# Side-chain changes in a nanobody designed against Ark11_0592

The target was the nucleoid-associated protein Ark11_0592 from Ichthyocystis.

Target sequence: MKGQLAVLMEQAQQMQENLKNMQDELGSVEVSGEAGEGLVKVVMTCRYTMKSIRIKKRALVDVDVLESLILSAYHDAFKKIEKAVQEKMGALTAGVQLPTDVFKMSL

Starting nanobody sequence, numbered sequentially along the chain: QVQLQESGGGLVQAGGSLRLSCKASGISFTFDLVTWYRQAPGKERELVALITKKGKTLTVDSVKGRFTISRDNVQNTVYLEMNNLKPEDTAVYYCNATDYDLFEYYWGQGTQVTVSS

Predicted starting complex, target first:
Amino acid sequence: MKGQLAVLMEQAQQMQENLKNMQDELGSVEVSGEAGEGLVKVVMTCRYTMKSIRIKKRALVDVDVLESLILSAYHDAFKKIEKAVQEKMGALTAGVQLPTDVFKMSL
Amino acid sequence: QVQLQESGGGLVQAGGSLRLSCKASGISFTFDLVTWYRQAPGKERELVALITKKGKTLTVDSVKGRFTISRDNVQNTVYLEMNNLKPEDTAVYYCNATDYDLFEYYWGQGTQVTVSS
Repeated sequence: MKGQLAVLMEQAQQMQENLKNMQDELGSVEVSGEAGEGLVKVVMTCRYTMKSIRIKKRALVDVDVLESLILSAYHDAFKKIEKAVQEKMGALTAGVQLPTDVFKMSL
Repeated sequence: QVQLQESGGGLVQAGGSLRLSCKASGISFTFDLVTWYRQAPGKERELVALITKKGKTLTVDSVKGRFTISRDNVQNTVYLEMNNLKPEDTAVYYCNATDYDLFEYYWGQGTQVTVSS
């Protein structure tokens, strides 16, 4: 009993540590989103913090065009963040081992 | 699933005209920003023109005055009118469309435009 419970608690603790480490790593991972072949470029962290925005003067033809380009660049970065987070979560869960024997003993 | 379909490409003589279409099929899809790109063999893809949901446009200098982008919200279609075509306009033309509400953007498969001298 003690050994099987200890294994489950150790695996839960390892998952907690892996999640914390992943969140710290994501805060330092940057992605770049862009629109209009670089007319607007945004840099975001994988914790969804926007670090910078660059706008080429050519994008300044109309406020509606500029706003649309900014939104499109943001959406591009957002999708890249989601992919990076999803890949990190996949790696985290792939490292978790839950013995089925322990599951049977808890029934 | 939303699918973008470009059409209207082909072979044309220099000085001629073509009208490209970009149409979404499938479920409801709002064209918030539609952009035309082109890619000639051995070159990087480049911006040609874009149009917003409100109909505001940007057209690059190399085609300004010759190409006009427009949209028909009833048909949910965006057009690229190409006039006074030159051999250097030869490329595969792609449309890209963004839907802000669905957080999605899509590429078409491209349509070939060939301008002979």

All structures and binding effects described here were predicted by computation rather than measured.

## 1. Thr52→Asn and Leu58→Tyr

According to the prediction, Thr52→Asn with Leu58→Tyr made the binder far worse at holding the target. In the starting CDR2, Thr52 hydrogen-bonded to target Asp64, and Leu58 lay against target Leu39, Val61 and Val65. Tyrosine may have been too bulky for that hydrophobic patch, but the complex could not be modelled reliably, and neither change could be blamed alone. The starting design remained the parent sequence.

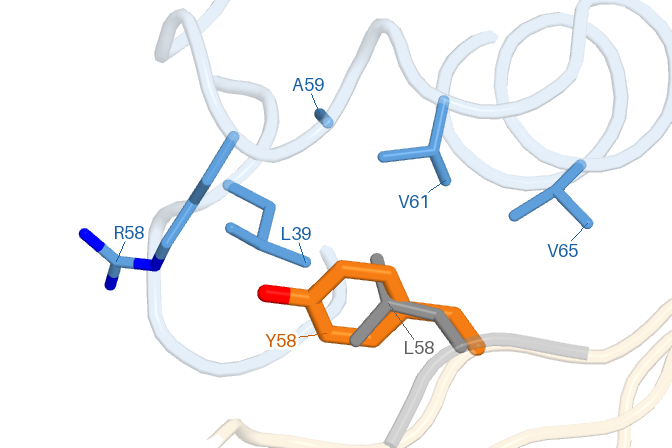
Binder Leu58→Tyr is shown with the old side chain in gray, the new one in orange, and target residues including Leu39, Val61 and Val65 in blue. Only one of the repeated predictions is pictured each time, with dashes for its possible hydrogen bonds; the text goes by what most predictions agree on, which may be fewer bonds.

## 2. Leu58→Met and Tyr100→Leu

With Leu58→Met and Tyr100→Leu, the binder was expected to bind less tightly. Met58 still touched target Leu39 and Val61 but exchanged Val65 for Arg58. In CDR3, Leu100 stayed against target Leu71 and His75 but lacked tyrosine's hydrogen bond to the Ser68 backbone. Either change could have contributed, and neither was kept.

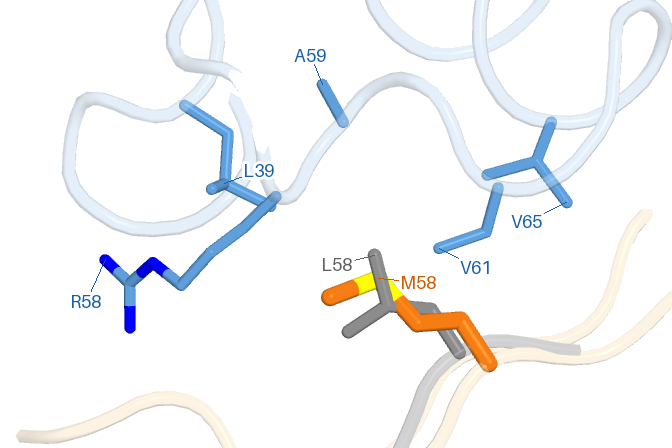
Binder Leu58→Met is shown with target Leu39, Arg58, Val61 and Val65.

## 3. Leu33→Ala and Leu50→Tyr

The design carrying Leu33→Ala and Leu50→Tyr was expected to bind more weakly than the parent sequence. In CDR1, Leu33 had rested on target Ser68, which alanine scarcely reached. In CDR2, Tyr50 retained target Val65 and Leu69 and added hydrogen bonds to Ser68 and the Leu69 backbone, while framework Leu47 lost target Leu39. The new bonds apparently did not repay the lost packing, and both changes were dropped.

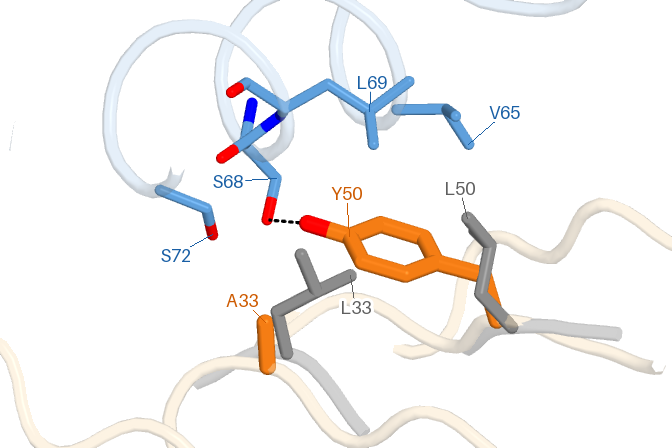
Binder Leu33→Ala and Leu50→Tyr are shown with target Val65, Ser68, Leu69 and Ser72.

## 4. Tyr100→Thr

Predicted binding with Tyr100→Thr stayed about level. Threonine kept this CDR3 position's contact with target Leu71 but gave up His75 and the hydrogen bond to the Ser68 backbone. This suggested that tyrosine's longer reach brought little net benefit. The parent sequence kept Tyr100.

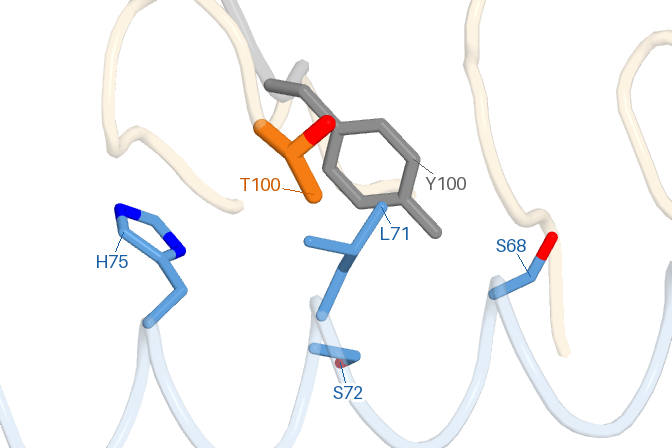
Binder Tyr100→Thr is shown with target Ser68, Leu71, Ser72 and His75.

## 5. Tyr105→Arg

With Tyr105→Arg present, the binder's hold on the target was predicted to tighten. The CDR3 tyrosine had hydrogen-bonded to target Asp76 and leaned on Lys79. Arginine instead formed a salt bridge with target Asp76 and hydrogen bonds to Ser72 and the Glu34 backbone, while binder Tyr100 gained contact with target Ser72. A long, positively charged donor probably suited this acidic patch. Arg105 entered the parent sequence.

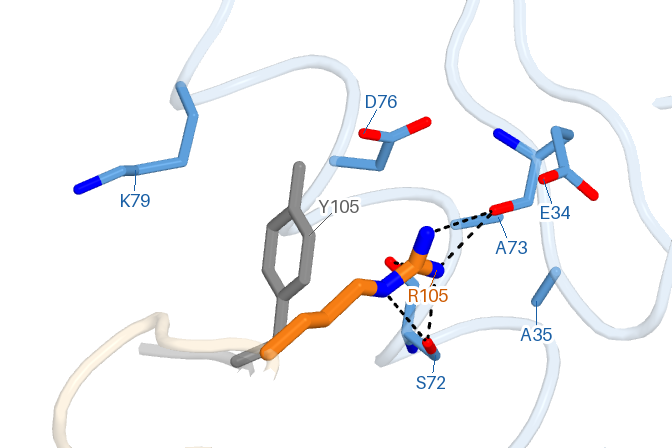
Binder Tyr105→Arg is shown with target Glu34, Ser72, Asp76 and Lys79.

## 6. Phe103→Leu

For Phe103→Leu, the computed verdict was a roughly equivalent binder. Both side chains at this CDR3 position sat against target His75 and Phe78, although binder Tyr100 lost packing against target Ser68. A nonpolar side chain seemed sufficient without an aromatic ring. The change was not carried forward.

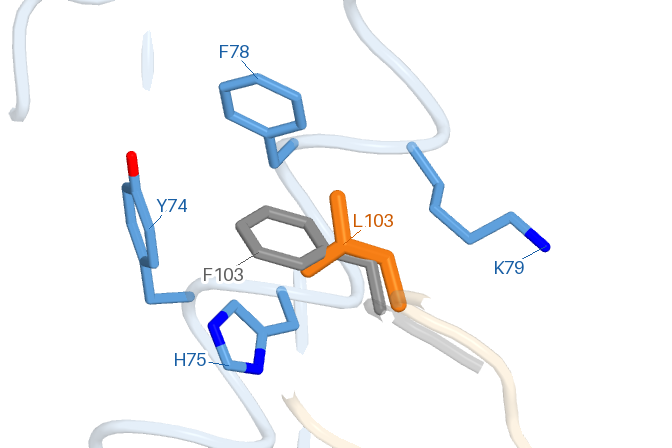
Binder Phe103→Leu is shown with target Tyr74, His75, Phe78 and Lys79.

## 7. Lys56→Leu

According to the prediction, Lys56→Leu made the binder worse at holding the target. Leucine touched target Asp62 and Asp64, as the CDR2 lysine had. The likely cost was electrostatic, since a nonpolar group replaced a positive charge beside these carboxylates. Lys56 was retained.

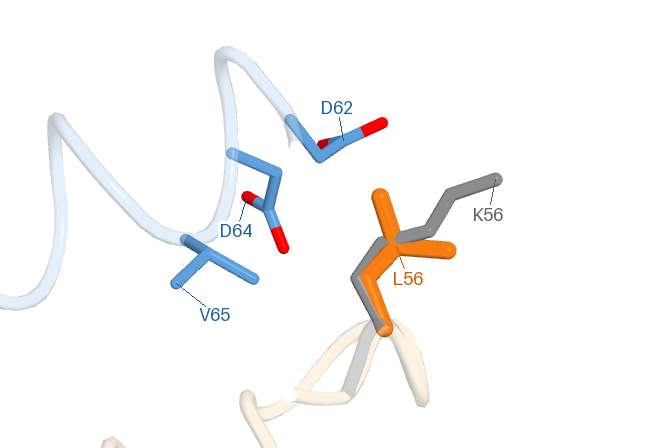
Binder Lys56→Leu is shown with target Asp62, Asp64 and Val65.

## 8. Thr57→Ile

With Thr57→Ile, the binder was expected to bind about as tightly. Either side chain at this CDR2 position only grazed target Val61 and Val65, so the added hydrophobic surface probably had little to bury itself against. The parent sequence was unchanged.

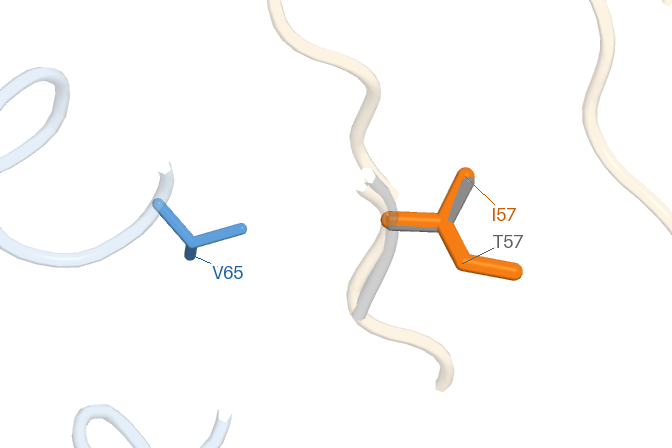
Binder Thr57→Ile is shown with target Val65.

## 9. Lys56→Ser and Arg105→Glu

Compared with the parent sequence, the design carrying Lys56→Ser and Arg105→Glu was expected to bind more weakly. Ser56 hydrogen-bonded to target Asp64 but no longer reached Asp62. Glu105 lost arginine's bonds to target Glu34, Ser72 and Asp76 and merely brushed His75. The salt bridge between binder Glu104 and target Lys79 also disappeared. Both changes removed positive charge facing acidic residues, a plausible shared cause, and neither was kept.

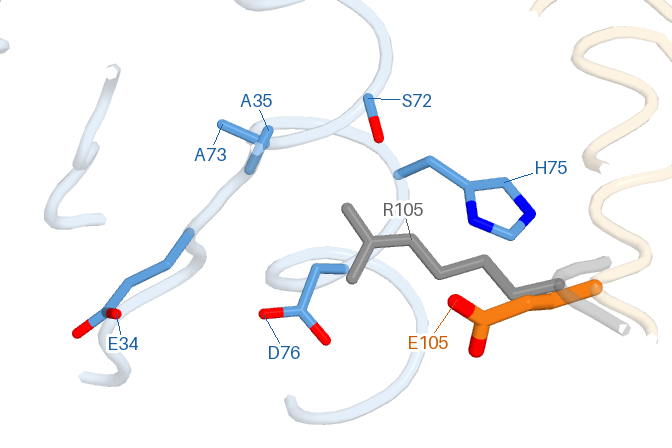
Binder Arg105→Glu is shown with target Glu34, Ser72, His75 and Asp76.

## 10. Thr52→Ile

Modelled binding with Thr52→Ile stayed about where it was. Isoleucine could not hydrogen-bond to target Asp64 but lay against it, Val65 and Ser68. Binder Lys54 gained a salt bridge to target Asp64, and binder Lys56 to Asp62 and Asp64, whereas binder Leu33 and Leu50 lost target Ser68 and Val65, respectively. These gains and losses may have cancelled. Thr52 was retained.

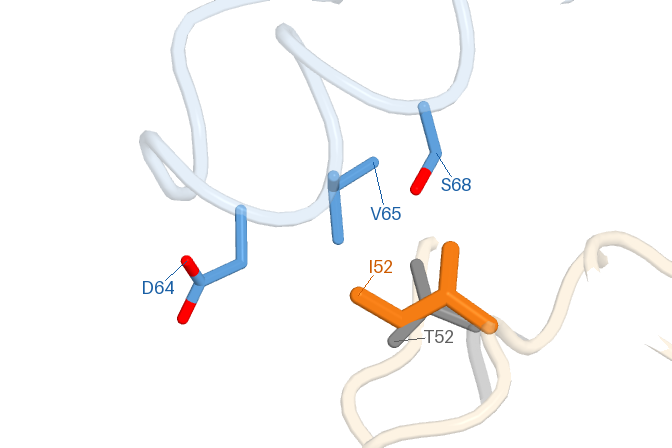
Binder Thr52→Ile is shown with target Asp64, Val65 and Ser68.

## 11. Thr52→Pro

With Thr52→Pro in place, the binder's hold was predicted to loosen greatly. Proline kept only target Val65, and binder positions 52 and 56 both lost target Asp64, although binder Phe103 gained a backbone hydrogen bond to target Lys79. Isoleucine had been tolerated without threonine's hydrogen bond, so distortion of CDR2 by proline's rigid backbone seemed the likelier cause. The change was discarded.

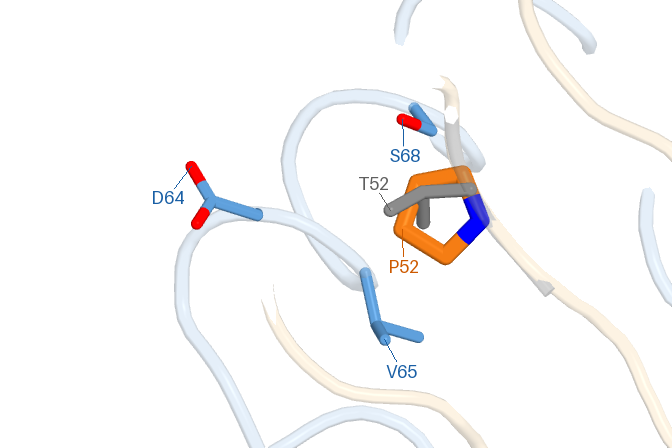
Binder Thr52→Pro is shown with target Asp64, Val65 and Ser68.

## 12. Leu50→Phe and Arg105→Phe

For Leu50→Phe with Arg105→Phe, the computed verdict was a severely impaired binder. In the parent sequence, Leu50 touched target Val65, and Arg105 bonded to target Glu34, Ser72 and Asp76. No dependable arrangement of the new complex emerged, so contacts could not explain the result. Lost charge at binder position 105 and crowding at 50 were both possible. Neither change was kept.

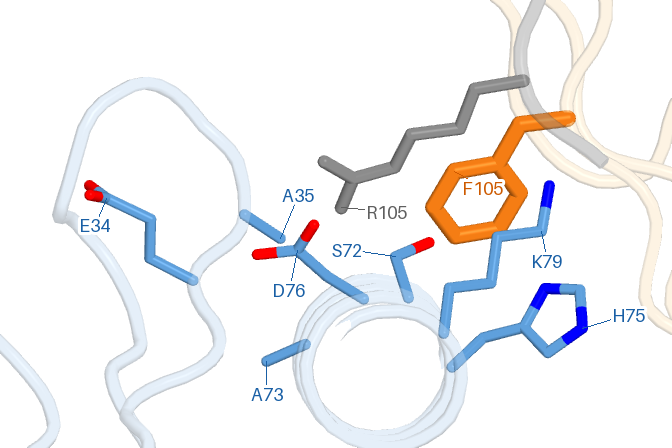
Binder Arg105→Phe is shown with target Glu34, Ser72, Asp76 and Lys79.

## 13. Lys56→Arg

According to the prediction, Lys56→Arg left the binder no clearly better or worse at holding the target. Arginine stayed against target Asp62 and Asp64 and added a salt bridge to Asp62. Together with the leucine result, this suggested that positive charge mattered more than which residue supplied it. The parent sequence kept lysine.

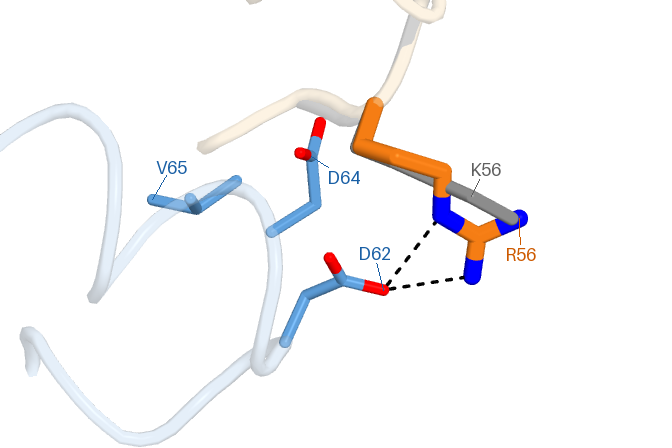
Binder Lys56→Arg is shown with target Asp62, Asp64 and Val65.

## 14. Thr98→Asp

With Thr98→Asp, the binder was expected to bind more tightly. The CDR3 threonine had hardly reached target Ser72, whereas aspartate hydrogen-bonded to it. A carboxylate is a good acceptor for a serine hydroxyl, and this probably outweighed the packing lost between binder Tyr100 and target Ser68. Asp98 joined Arg105 in the parent sequence.

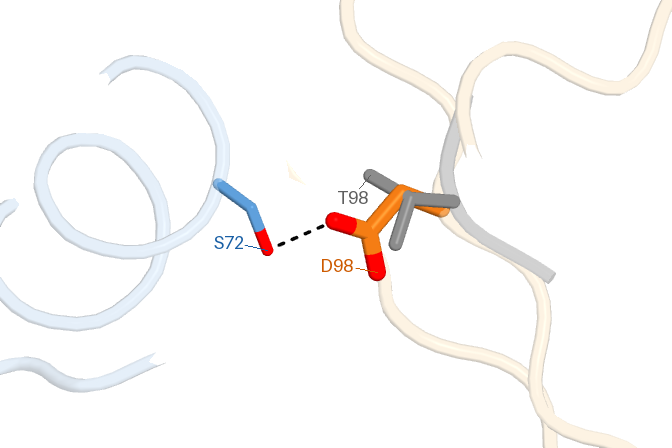
Binder Thr98→Asp is shown with target Ser72.

## 15. Leu33→His and Asp98→Asn

The design carrying Leu33→His and Asp98→Asn was expected to bind more weakly than the parent sequence. His33 still met target Ser68, and Asn98 still hydrogen-bonded to target Ser72. Elsewhere, binder Leu47 shifted from target Leu39 to Gly36, binder Thr52 lost packing with target Ser68, and binder Tyr100 regained it. A polar ring at position 33 or a neutral, weaker acceptor at 98 might have been responsible. Both changes were dropped.

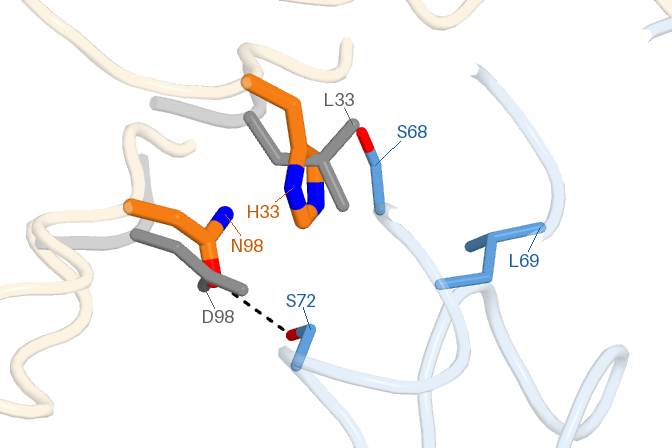
Binder Leu33→His and Asp98→Asn are shown with target Ser68, Leu69 and Ser72.

## 16. Leu33→Tyr

Predicted binding with Leu33→Tyr went down. The CDR1 side chain left target Ser68 and lay against Leu69 and Ser72 instead. This shift did not itself explain the decline, but leucine may have fitted the target helix better in size and shape, consistent with the designs containing alanine or histidine here. Leu33 was retained.

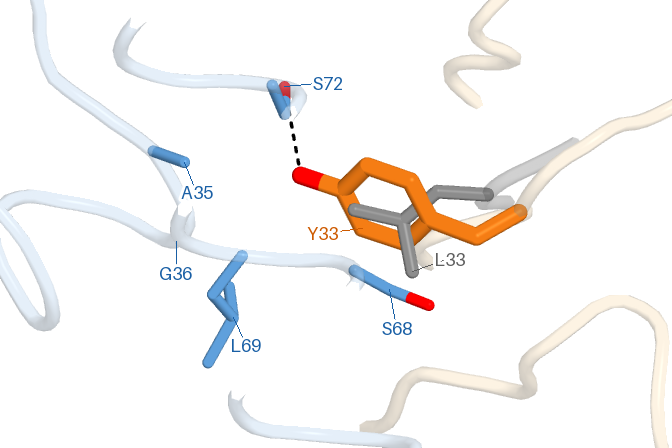
Binder Leu33→Tyr is shown with target Ser68, Leu69 and Ser72.

## 17. Tyr100→His and Phe103→Met

With Tyr100→His and Phe103→Met both present, the binder's hold was predicted to tighten. His100 preserved tyrosine's contacts with target Leu71, His75 and the Ser68 backbone, while also resting on Ser68 and hydrogen-bonding to Ser72. Met103, like phenylalanine, lay against target His75 and Phe78. Framework Tyr37 gained a hydrogen bond to the target Glu37 backbone, binder Arg105 lost its hydrogen bonds to target Ser72, and binder Thr52 lost target Ser68. The compact, polar imidazole may have suited the serines, although neither change was tested alone. Both were carried forward.

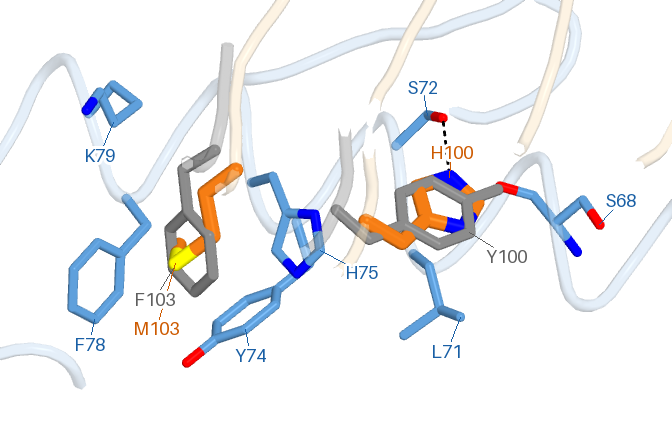
Binder Tyr100→His and Phe103→Met are shown with target Ser68, Leu71, Ser72, His75 and Phe78.

## Resulting sequence and target preferences

The best design combined Thr98→Asp, Tyr100→His, Phe103→Met and Tyr105→Arg, all in CDR3. It was predicted to bind far better than the starting nanobody, and its interface was modelled with confidence.

Final sequence: QVQLQESGGGLVQAGGSLRLSCKASGISFTFDLVTWYRQAPGKERELVALITKKGKTLTVDSVKGRFTISRDNVQNTVYLEMNNLKPEDTAVYYCNADDHDLMERYWGQGTQVTVSS

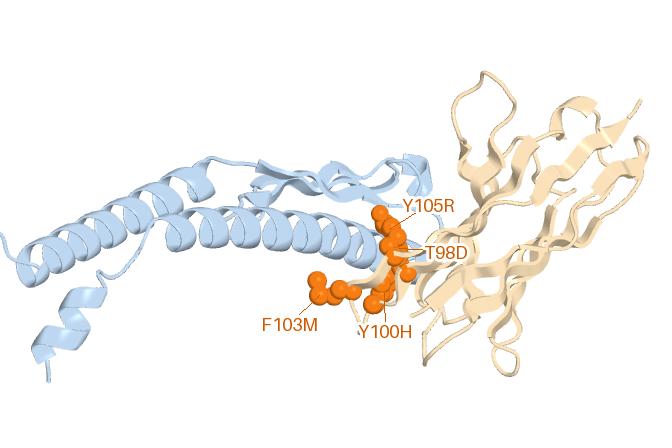
The final complex is shown with the target in pale blue, the binder in pale orange, and side chains that differ from the start as orange spheres.

In CDR3, the predictions favored arginine at 105, facing target Asp76, and aspartate at 98, facing target Ser72, each supported by a single change. They also favored His100 and Met103 as a pair, along the target helix from Ser68 to Phe78, although threonine at 100 and nonpolar leucine at 103 had each been tolerated. Binder Glu104 paired with target Lys79, and framework Tyr37 and Leu47 met target Glu37 and Leu39, but these positions were never varied.

In CDR1 and CDR2, the predictions favored keeping Leu33, threonine or isoleucine at 52, and a positive side chain at 56 beside target Asp62 and Asp64. Leucines at binder positions 50 and 58, against target Val65, also appeared preferable to aromatic replacements, on the weaker evidence of paired changes. The predictions argued against proline at 52, tyrosine at 33, and removing positive charge opposite the target's aspartates.